Minibinder replacements against a Tsukamurella CdiA-type nuclease domain

The target was a Tsukamurella protein containing a CdiA C-terminal tRNA nuclease domain. The site was a mostly helical surface, with a hydrophobic patch bordered by charged side chains and loops.

Target sequence, possibly one domain of the protein: MFHVHALQELRRRLLISGRVDERVGKPLDRRERTVVDTLVAEGRNVTVLARARTGDSTPDIAVDGRAAEIKSSTRGNARAFAFRVGEVWDRQGTGLVFVNADESAIDHADLVGAMQALVAHGDAAYIRVIGRRADIELGRWP

Starting binder, 79 residues: MRASLKEIVDAYDALRRELGDDEYFGTIILLDLFRLFRRRGIPAPEVSEDDSEENDELFSDEGIKNLIDRLRDFAERNE

Backbone model:
């Protein structure tokens, strides 16, 4: 059985990468850029999406044509963060979330446990926790 | 006949009190309740989408209890 991280490493070695389209979207901040760069390095095509004109919450990116949100927290409360992540589906129309774990003050076990709870209860369809010390996929990418 | 939002809040709160030794169960209950209020077009308490100390306090043990109480009050006034 071929392991996901092994294929990702092979792609990097062979310099097979995706693309990013930022012509319409707002400039990414540092933590958002980290997620996008990781996805592009893995061969995914990312589009940075335009913000809603009325201030409505909208997804940050499309990954291979599917809308997704990027979330991060520099604070330490996993419960508060889990609520913010869990609201993405109803507020933005996507159950696909990428969590940047770098610079987070949330204990790693607590962060993973909180994201697992969201997926287990159907509050997100897919959450990937990305960081220098973490790369964990929860739920199912469509 | 569908359950009222007040009945739903009361049932979720009762379940939380009975089974609430899971660190994230209160958060999961609140997510369900906020979703149900939204679907019925009834206002719920404001929770900032931003990373903040105020949100950390709202999701303390006491904060979660207070949010559930506020949802009950909103349900009584609006449904």
């Amino acid at each position: 059985m071929f392991h996901v991280h092994a294929l990702q490493e092979l792609r990097r070695r062979l310099l097979i990468s995706g693309r990013v389209d930022e012509r319409v979207g707002k400039p990414l901040d540092r933590r958002e850029r980290t997620v996008v760069d990781t996805l592009v390095a893995e061969g995914r095509n990312v589009t940075v999406l335009a913000r809603a004109r009325t201030g409505d919450s909208t997804p940050d990116i499309a990954v291979d044509g599917r809308a997704a949100e990027i979330k991060s927290s520099t604070r330490g409360n996993a419960r508060a963060f889990a609520f913010r992540v869990g609201e993405v589906w109803d507020r933005q129309g996507t159950g696909l979330v990428f969590v940047n774990a770098d610079e987070s003050a949330i204990d790693h076990a607590d962060l993973v446990g909180a994201m697992q709870a969201l997926v287990a209860h159907g509050d997100a369809a897919y959450i990937r926790v990305i960081g220098r010390r973490a790369d964990i996929e929860l739920g199912r990418w469509p | 006949m569908r359950a009222s939002l007040k009945e739903i809040v009361d049932a979720y709160d009762a379940l939380r009190r009975e089974l609430g030794d899971d660190e994230y169960f209160g958060t999961i209950i609140l997510l369900d309740l906020f979703r149900l209020f939204r679907r019925r077009g009834i206002p719920a308490p404001e929770v900032s989408e931003d990373d903040s100390e105020e949100n950390d306090e709202l999701f303390s043990d006491e904060g979660i209890k207070n949010l559930i109480d506020r949802l009950r009050d909103f349900a009584e006034r609006n449904e």

The binder's second helix lay across target Phe83, while an acidic stretch of the binder faced target Arg75 and Arg84. All structures and binding changes here came from computer prediction, and none was measured experimentally. Each round made its replacements on the best design so far.

1. Phe34Leu replaced a ring in the binder's second helix that rested against target Phe83. Predicted affinity fell sharply. Leucine still touched Phe83, but binder Leu30 no longer did, suggesting that the larger ring helped organize the packing there.

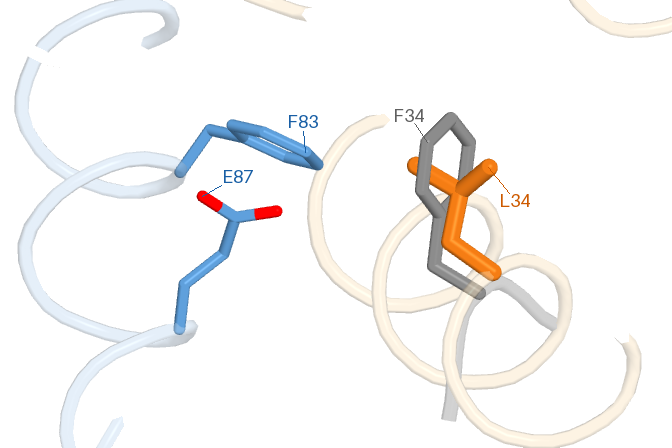
Phe34Leu near target Phe83 and Glu87, with the old side chain gray, the new one orange and target residues blue. Only one of the repeated predictions is pictured each time, with dashes for its possible hydrogen bonds; the text goes by what most predictions agree on, which may be fewer bonds.

2. Thr27Val changed a residue in the same helix that touched target Ala82 and Phe83. It scored above the starting design and was kept. Valine held both contacts and also reached target Arg79. Trading a hydroxyl for a methyl probably suited this largely nonpolar spot.

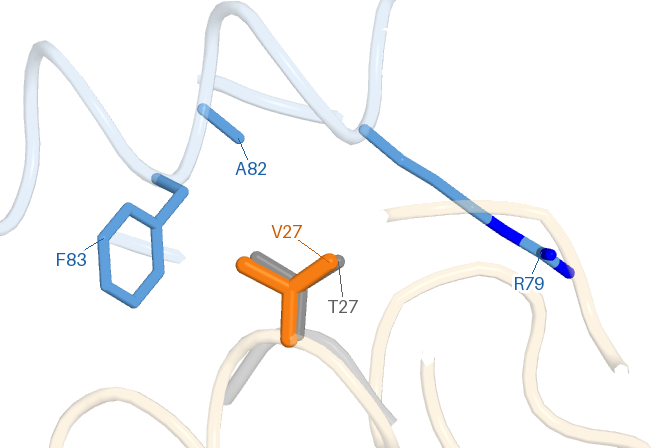
Thr27Val with target Arg79, Ala82 and Phe83.

3. Glu23Tyr + Phe34His altered a loop residue whose backbone hydrogen-bonded to target Arg79, along with the ring on target Phe83. The predicted effect was strongly negative. Both contacts survived and tyrosine leaned on Arg79, but binder Tyr24 lost its packing against target Ala78 and Arg79. That loss or the more polar histidine could have been responsible.

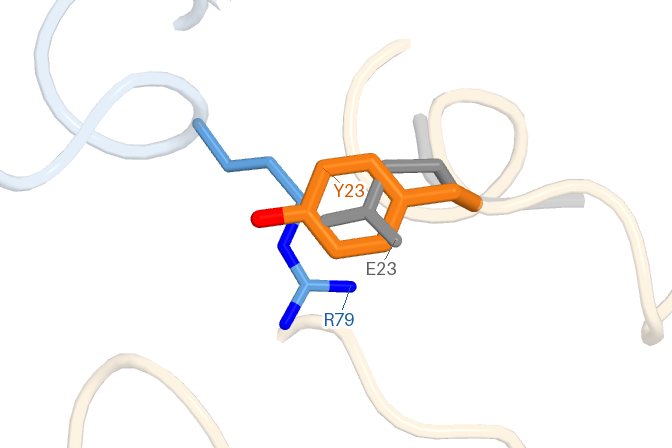
Glu23Tyr beside target Arg79.

4. Tyr24Phe removed the hydroxyl from a loop residue that touched target Ala78, Arg79, Gly113, Ala114 and Ala117 and hydrogen-bonded to the backbone of Asp110. It was predicted to weaken binding greatly. Phenylalanine contacted only Asp110, Gly113 and Ala114, so in this version of the loop the hydrogen bond may have been an important anchor.

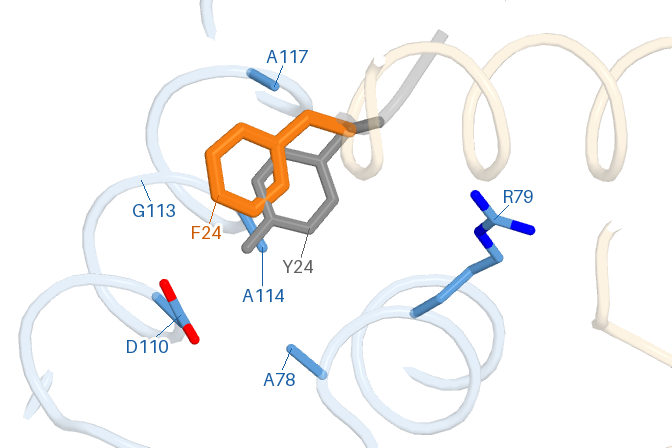
Tyr24Phe among target Ala78, Arg79, Asp110, Gly113, Ala114 and Ala117.

5. Glu53Asp shortened a third-helix residue that only grazed target Arg75. The variant scored below the best design so far. Aspartate formed a salt bridge with Arg75, but that arginine lost a backbone hydrogen bond with binder Ser52 and packing with binder Asp56. The new pairing apparently cost more than it returned.

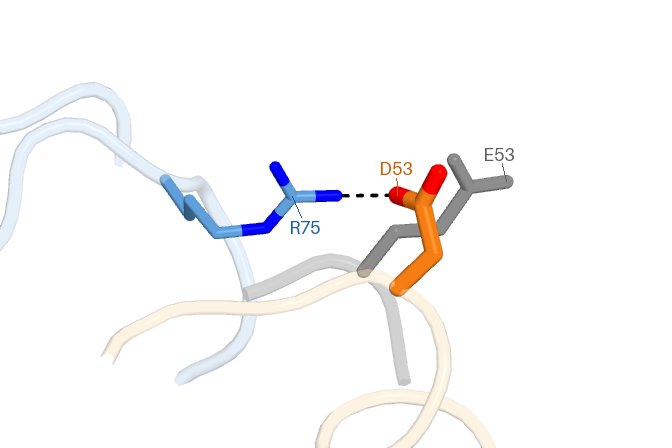
Glu53Asp next to target Arg75.

6. Glu23Lys + Tyr24Phe + Glu49Asp changed three loop residues. Binder Glu23 had bonded through its backbone to target Arg79, Tyr24 had bonded to the target Asp110 backbone, and Glu49 had made a backbone hydrogen bond with target Arg84 and a salt bridge with Arg91. Predicted affinity rose, and all three were carried forward. Lys23 added a salt bridge to Asp110, Phe24 kept the Ala78 and Arg79 contacts it had lost in round 4, and Asp49 paired with target Lys71 and Arg84. The lysine may have replaced the hydroxyl as the loop's anchor, though no single replacement could be credited.

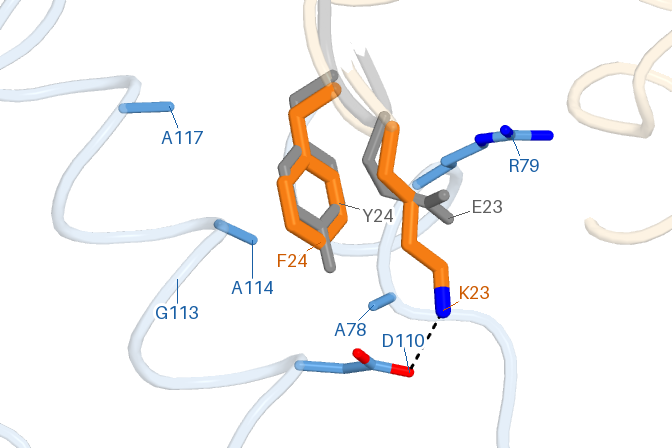
Tyr24Phe and Glu23Lys with the target surface around Arg79, Asp110 and Ala114.

7. Phe24Asp put an acid in place of the ring lying against target Ala78, Arg79, Asp110, Gly113 and Ala114. The predicted effect was negative. Aspartate touched only target Ala114 and Ala117, and binder Lys23 lost its backbone bond to Arg79. A small, charged group probably covered this surface poorly.

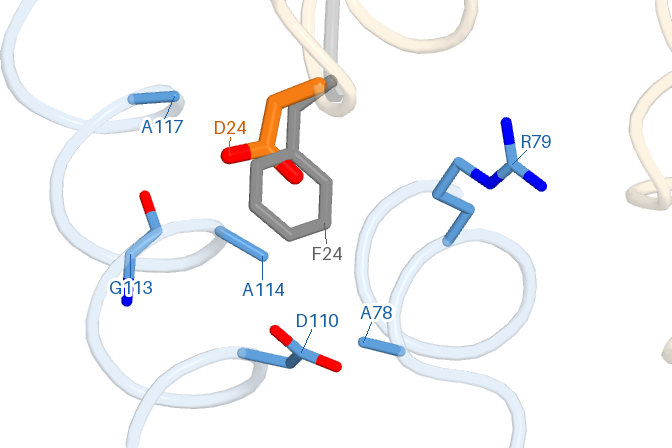
Phe24Asp amid target Ala78, Arg79, Asp110, Gly113, Ala114 and Ala117.

8. Asp32Val removed a second-helix negative charge that sat close to another, target Asp123. Predicted affinity fell steeply, and the binder could not be placed reliably on the target. The earlier contacts did not explain this, since they showed only an apparent repulsion.

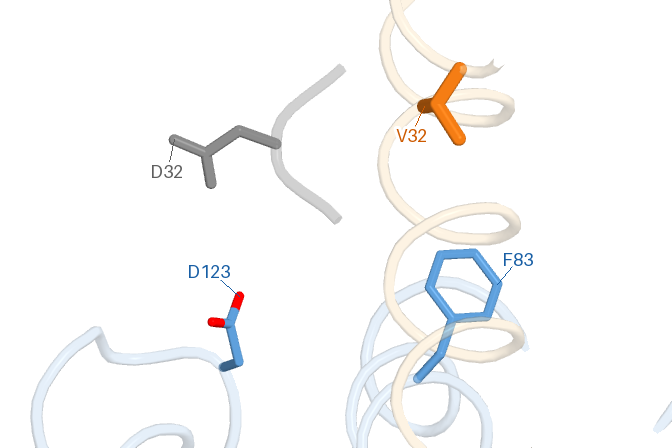
Asp32Val laid onto the earlier design's pose, near target Phe83 and Asp123.

9. Val9Ile + Arg39Lys changed a first-helix residue with no consistent target contact and a second-helix arginine paired with target Asp90. Predicted binding was essentially unchanged, and the pair was not adopted. Neither new residue held on to the target. That bridge seemed dispensable, perhaps because binder Arg35 also engaged Asp90.

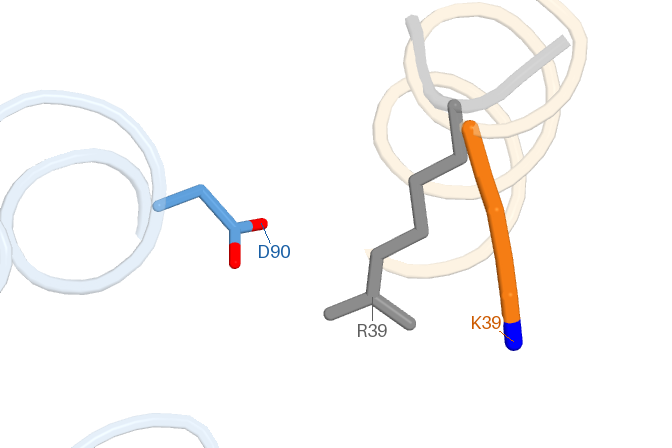
Arg39Lys and target Asp90.

10. Ile28Asn + Phe59Val replaced a second-helix residue on target Ala117, Leu118 and His121 and a third-helix ring on target Arg79, Ala80 and Phe83. The pair scored far below the best design so far. Asparagine hydrogen-bonded to target His121 and Asp123 but left Ala117 and Leu118, while valine kept the ring's partners with less bulk. Reduced hydrophobic burial at either position was a plausible cause.

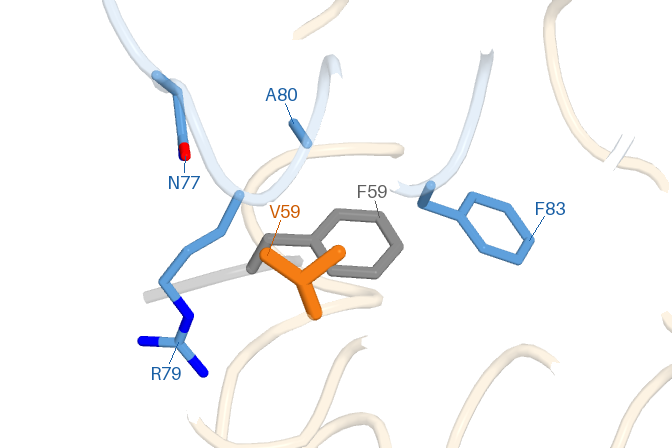
Phe59Val with target Asn77, Arg79, Ala80 and Phe83.

11. Phe59Ile changed only that ring on target Arg79, Ala80 and Phe83. This was predicted to weaken binding substantially. Isoleucine reached Arg79 and Ala80 but not Phe83, and binder Asp49 lost its bridge to target Arg84. A branched side chain apparently could not fill the space as the flat ring had.

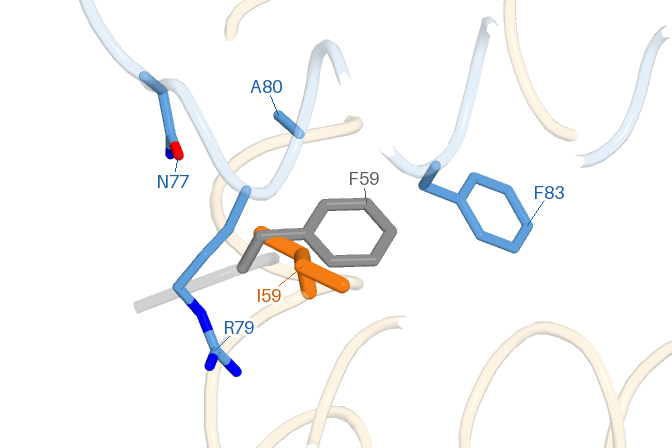
Phe59Ile facing target Asn77, Arg79, Ala80 and Phe83.

12. Tyr12Lys + Phe25Val replaced a first-helix tyrosine with no lasting target contact and a second-helix ring touching target His121. Together they were predicted to strengthen binding, and both were kept. Neither new residue contacted the target consistently, so the interface offered no clear explanation.

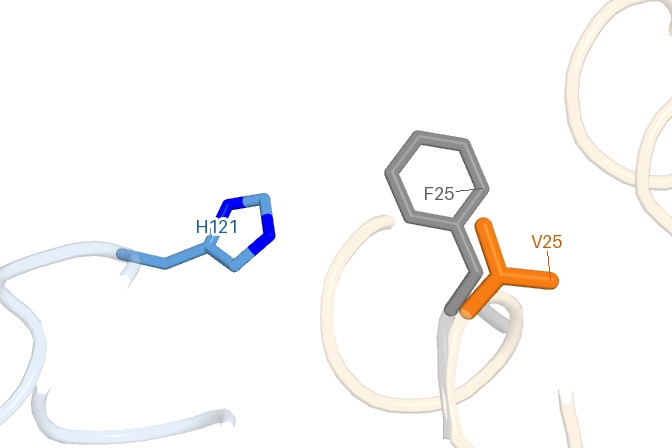
Phe25Val near target His121.

13. Asp49Gln + Phe59Tyr neutralized the acid bridging target Lys71 and Arg84 and added a hydroxyl to the ring on target Arg79, Ala80 and Phe83. Predicted affinity fell a long way, with no dependable bound arrangement. Lost salt bridges, a poorly accommodated hydroxyl or both may have been to blame.

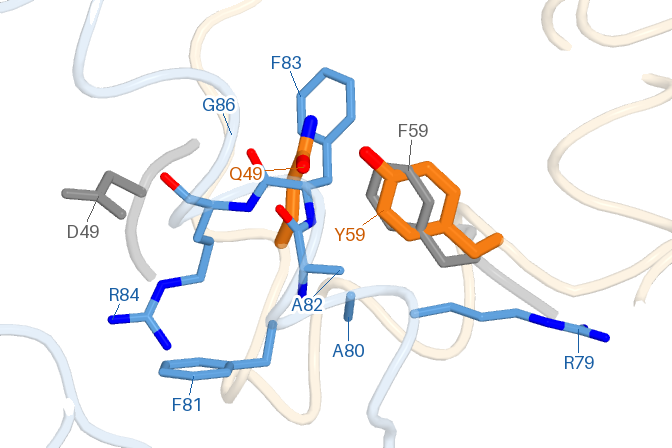
Phe59Tyr and Asp49Gln overlaid on the earlier pose, with target residues including Arg79, Phe83 and Arg84.

14. Asp51Asn + Asp56Lys changed two binder acids. Asp51, in a loop, had hydrogen-bonded to target Ser73 and Thr74 and paired with Arg84, while Asp56, in the third helix, had engaged target Arg75 and Asn77. The predicted effect was severely negative, and no trustworthy complex emerged. Removing two negative charges and adding a positive one likely spoiled the match to these arginines.

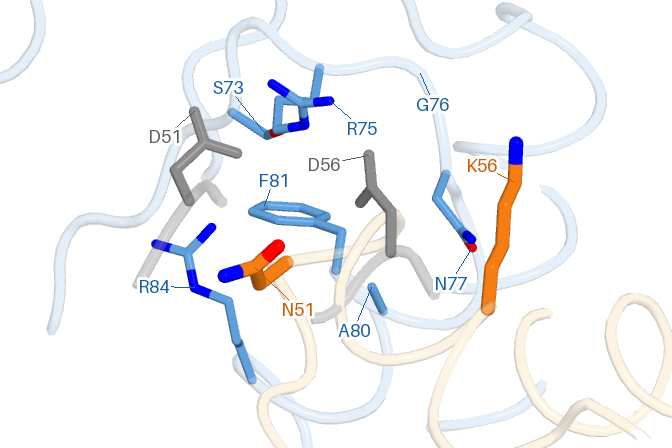
Asp51Asn and Asp56Lys on the earlier pose, around target Ser73, Arg75, Asn77 and Arg84.

15. Arg35Asn shortened a second-helix residue that formed salt bridges with target Asp90 and Asp123. It scored below the best design so far. Asparagine still touched Asp90 but made neither bridge, which suggested that charge and reach mattered here.

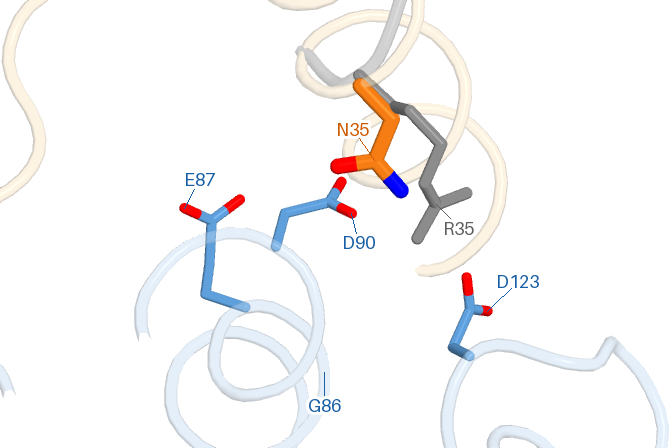
Arg35Asn with target Gly86, Glu87, Asp90 and Asp123.

16. Asp49Tyr + Asp51Trp + Phe59Pro replaced the loop acids that between them held target Lys71, Ser73, Thr74 and Arg84, plus the ring on target Arg79, Ala80 and Phe83. Predicted affinity fell heavily, leaving the binder's placement uncertain. Lost charges, added bulk and a proline within a helix could each have contributed.

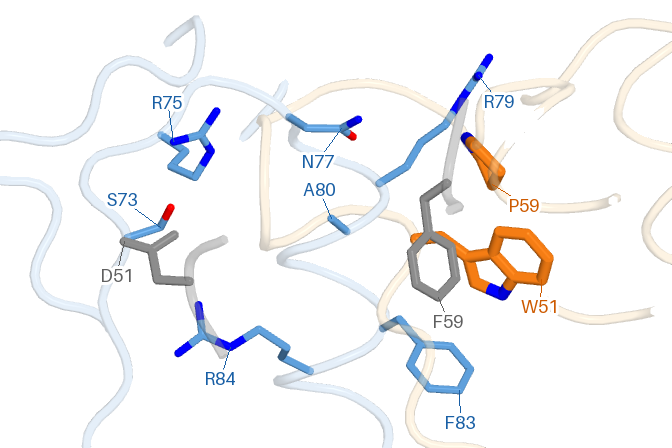
Asp51Trp and Phe59Pro placed on the earlier pose, near target Ser73, Arg75, Arg79, Phe83 and Arg84.

The best design overall came from round 12 and carried Tyr12Lys + Glu23Lys + Tyr24Phe + Phe25Val + Thr27Val + Glu49Asp. It scored far above the start, with a confidently predicted interface.

Final sequence: MRASLKEIVDAKDALRRELGDDKFVGVIILLDLFRLFRRRGIPAPEVSDDDSEENDELFSDEGIKNLIDRLRDFAERNE

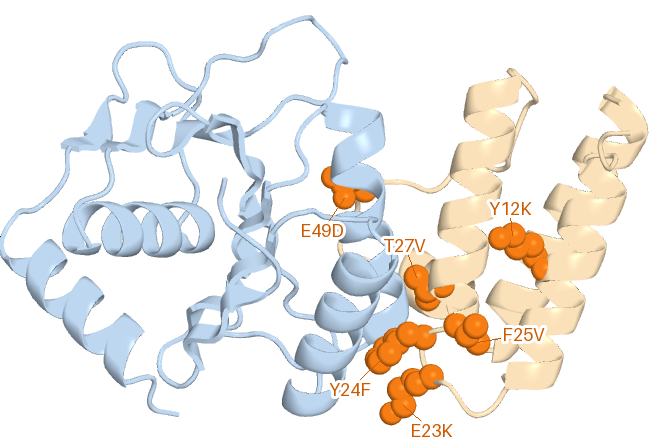
The final complex, with the target pale blue, the binder pale orange and side chains that differ from the start as orange spheres.

Against this target, the predictions favored a hydrophobic cluster around target Phe83, built from binder Val27, Leu30, Leu31, Phe34, Val47 and Phe59. Valine beat threonine at 27, and every variant that gave up phenylalanine at 34 or 59 scored far lower. Nearby, binder Ile28 covered target Ala117 and Leu118, and binder position 24 preferred a ring to an acid. Phenylalanine there was favored only in the company of Lys23 and Asp49.

Around that cluster, the predictions favored matched charges: binder acids at 49, 51 and 56 facing target Lys71, Arg84 and Arg75, binder Lys23 facing target Asp110, and binder Arg35 reaching target Asp90 and Asp123. They argued against shrinking the central rings, stripping those acids, or gaining a salt bridge at the expense of neighboring contacts. They also favored aspartate over valine at binder position 32, despite the like charge beside it.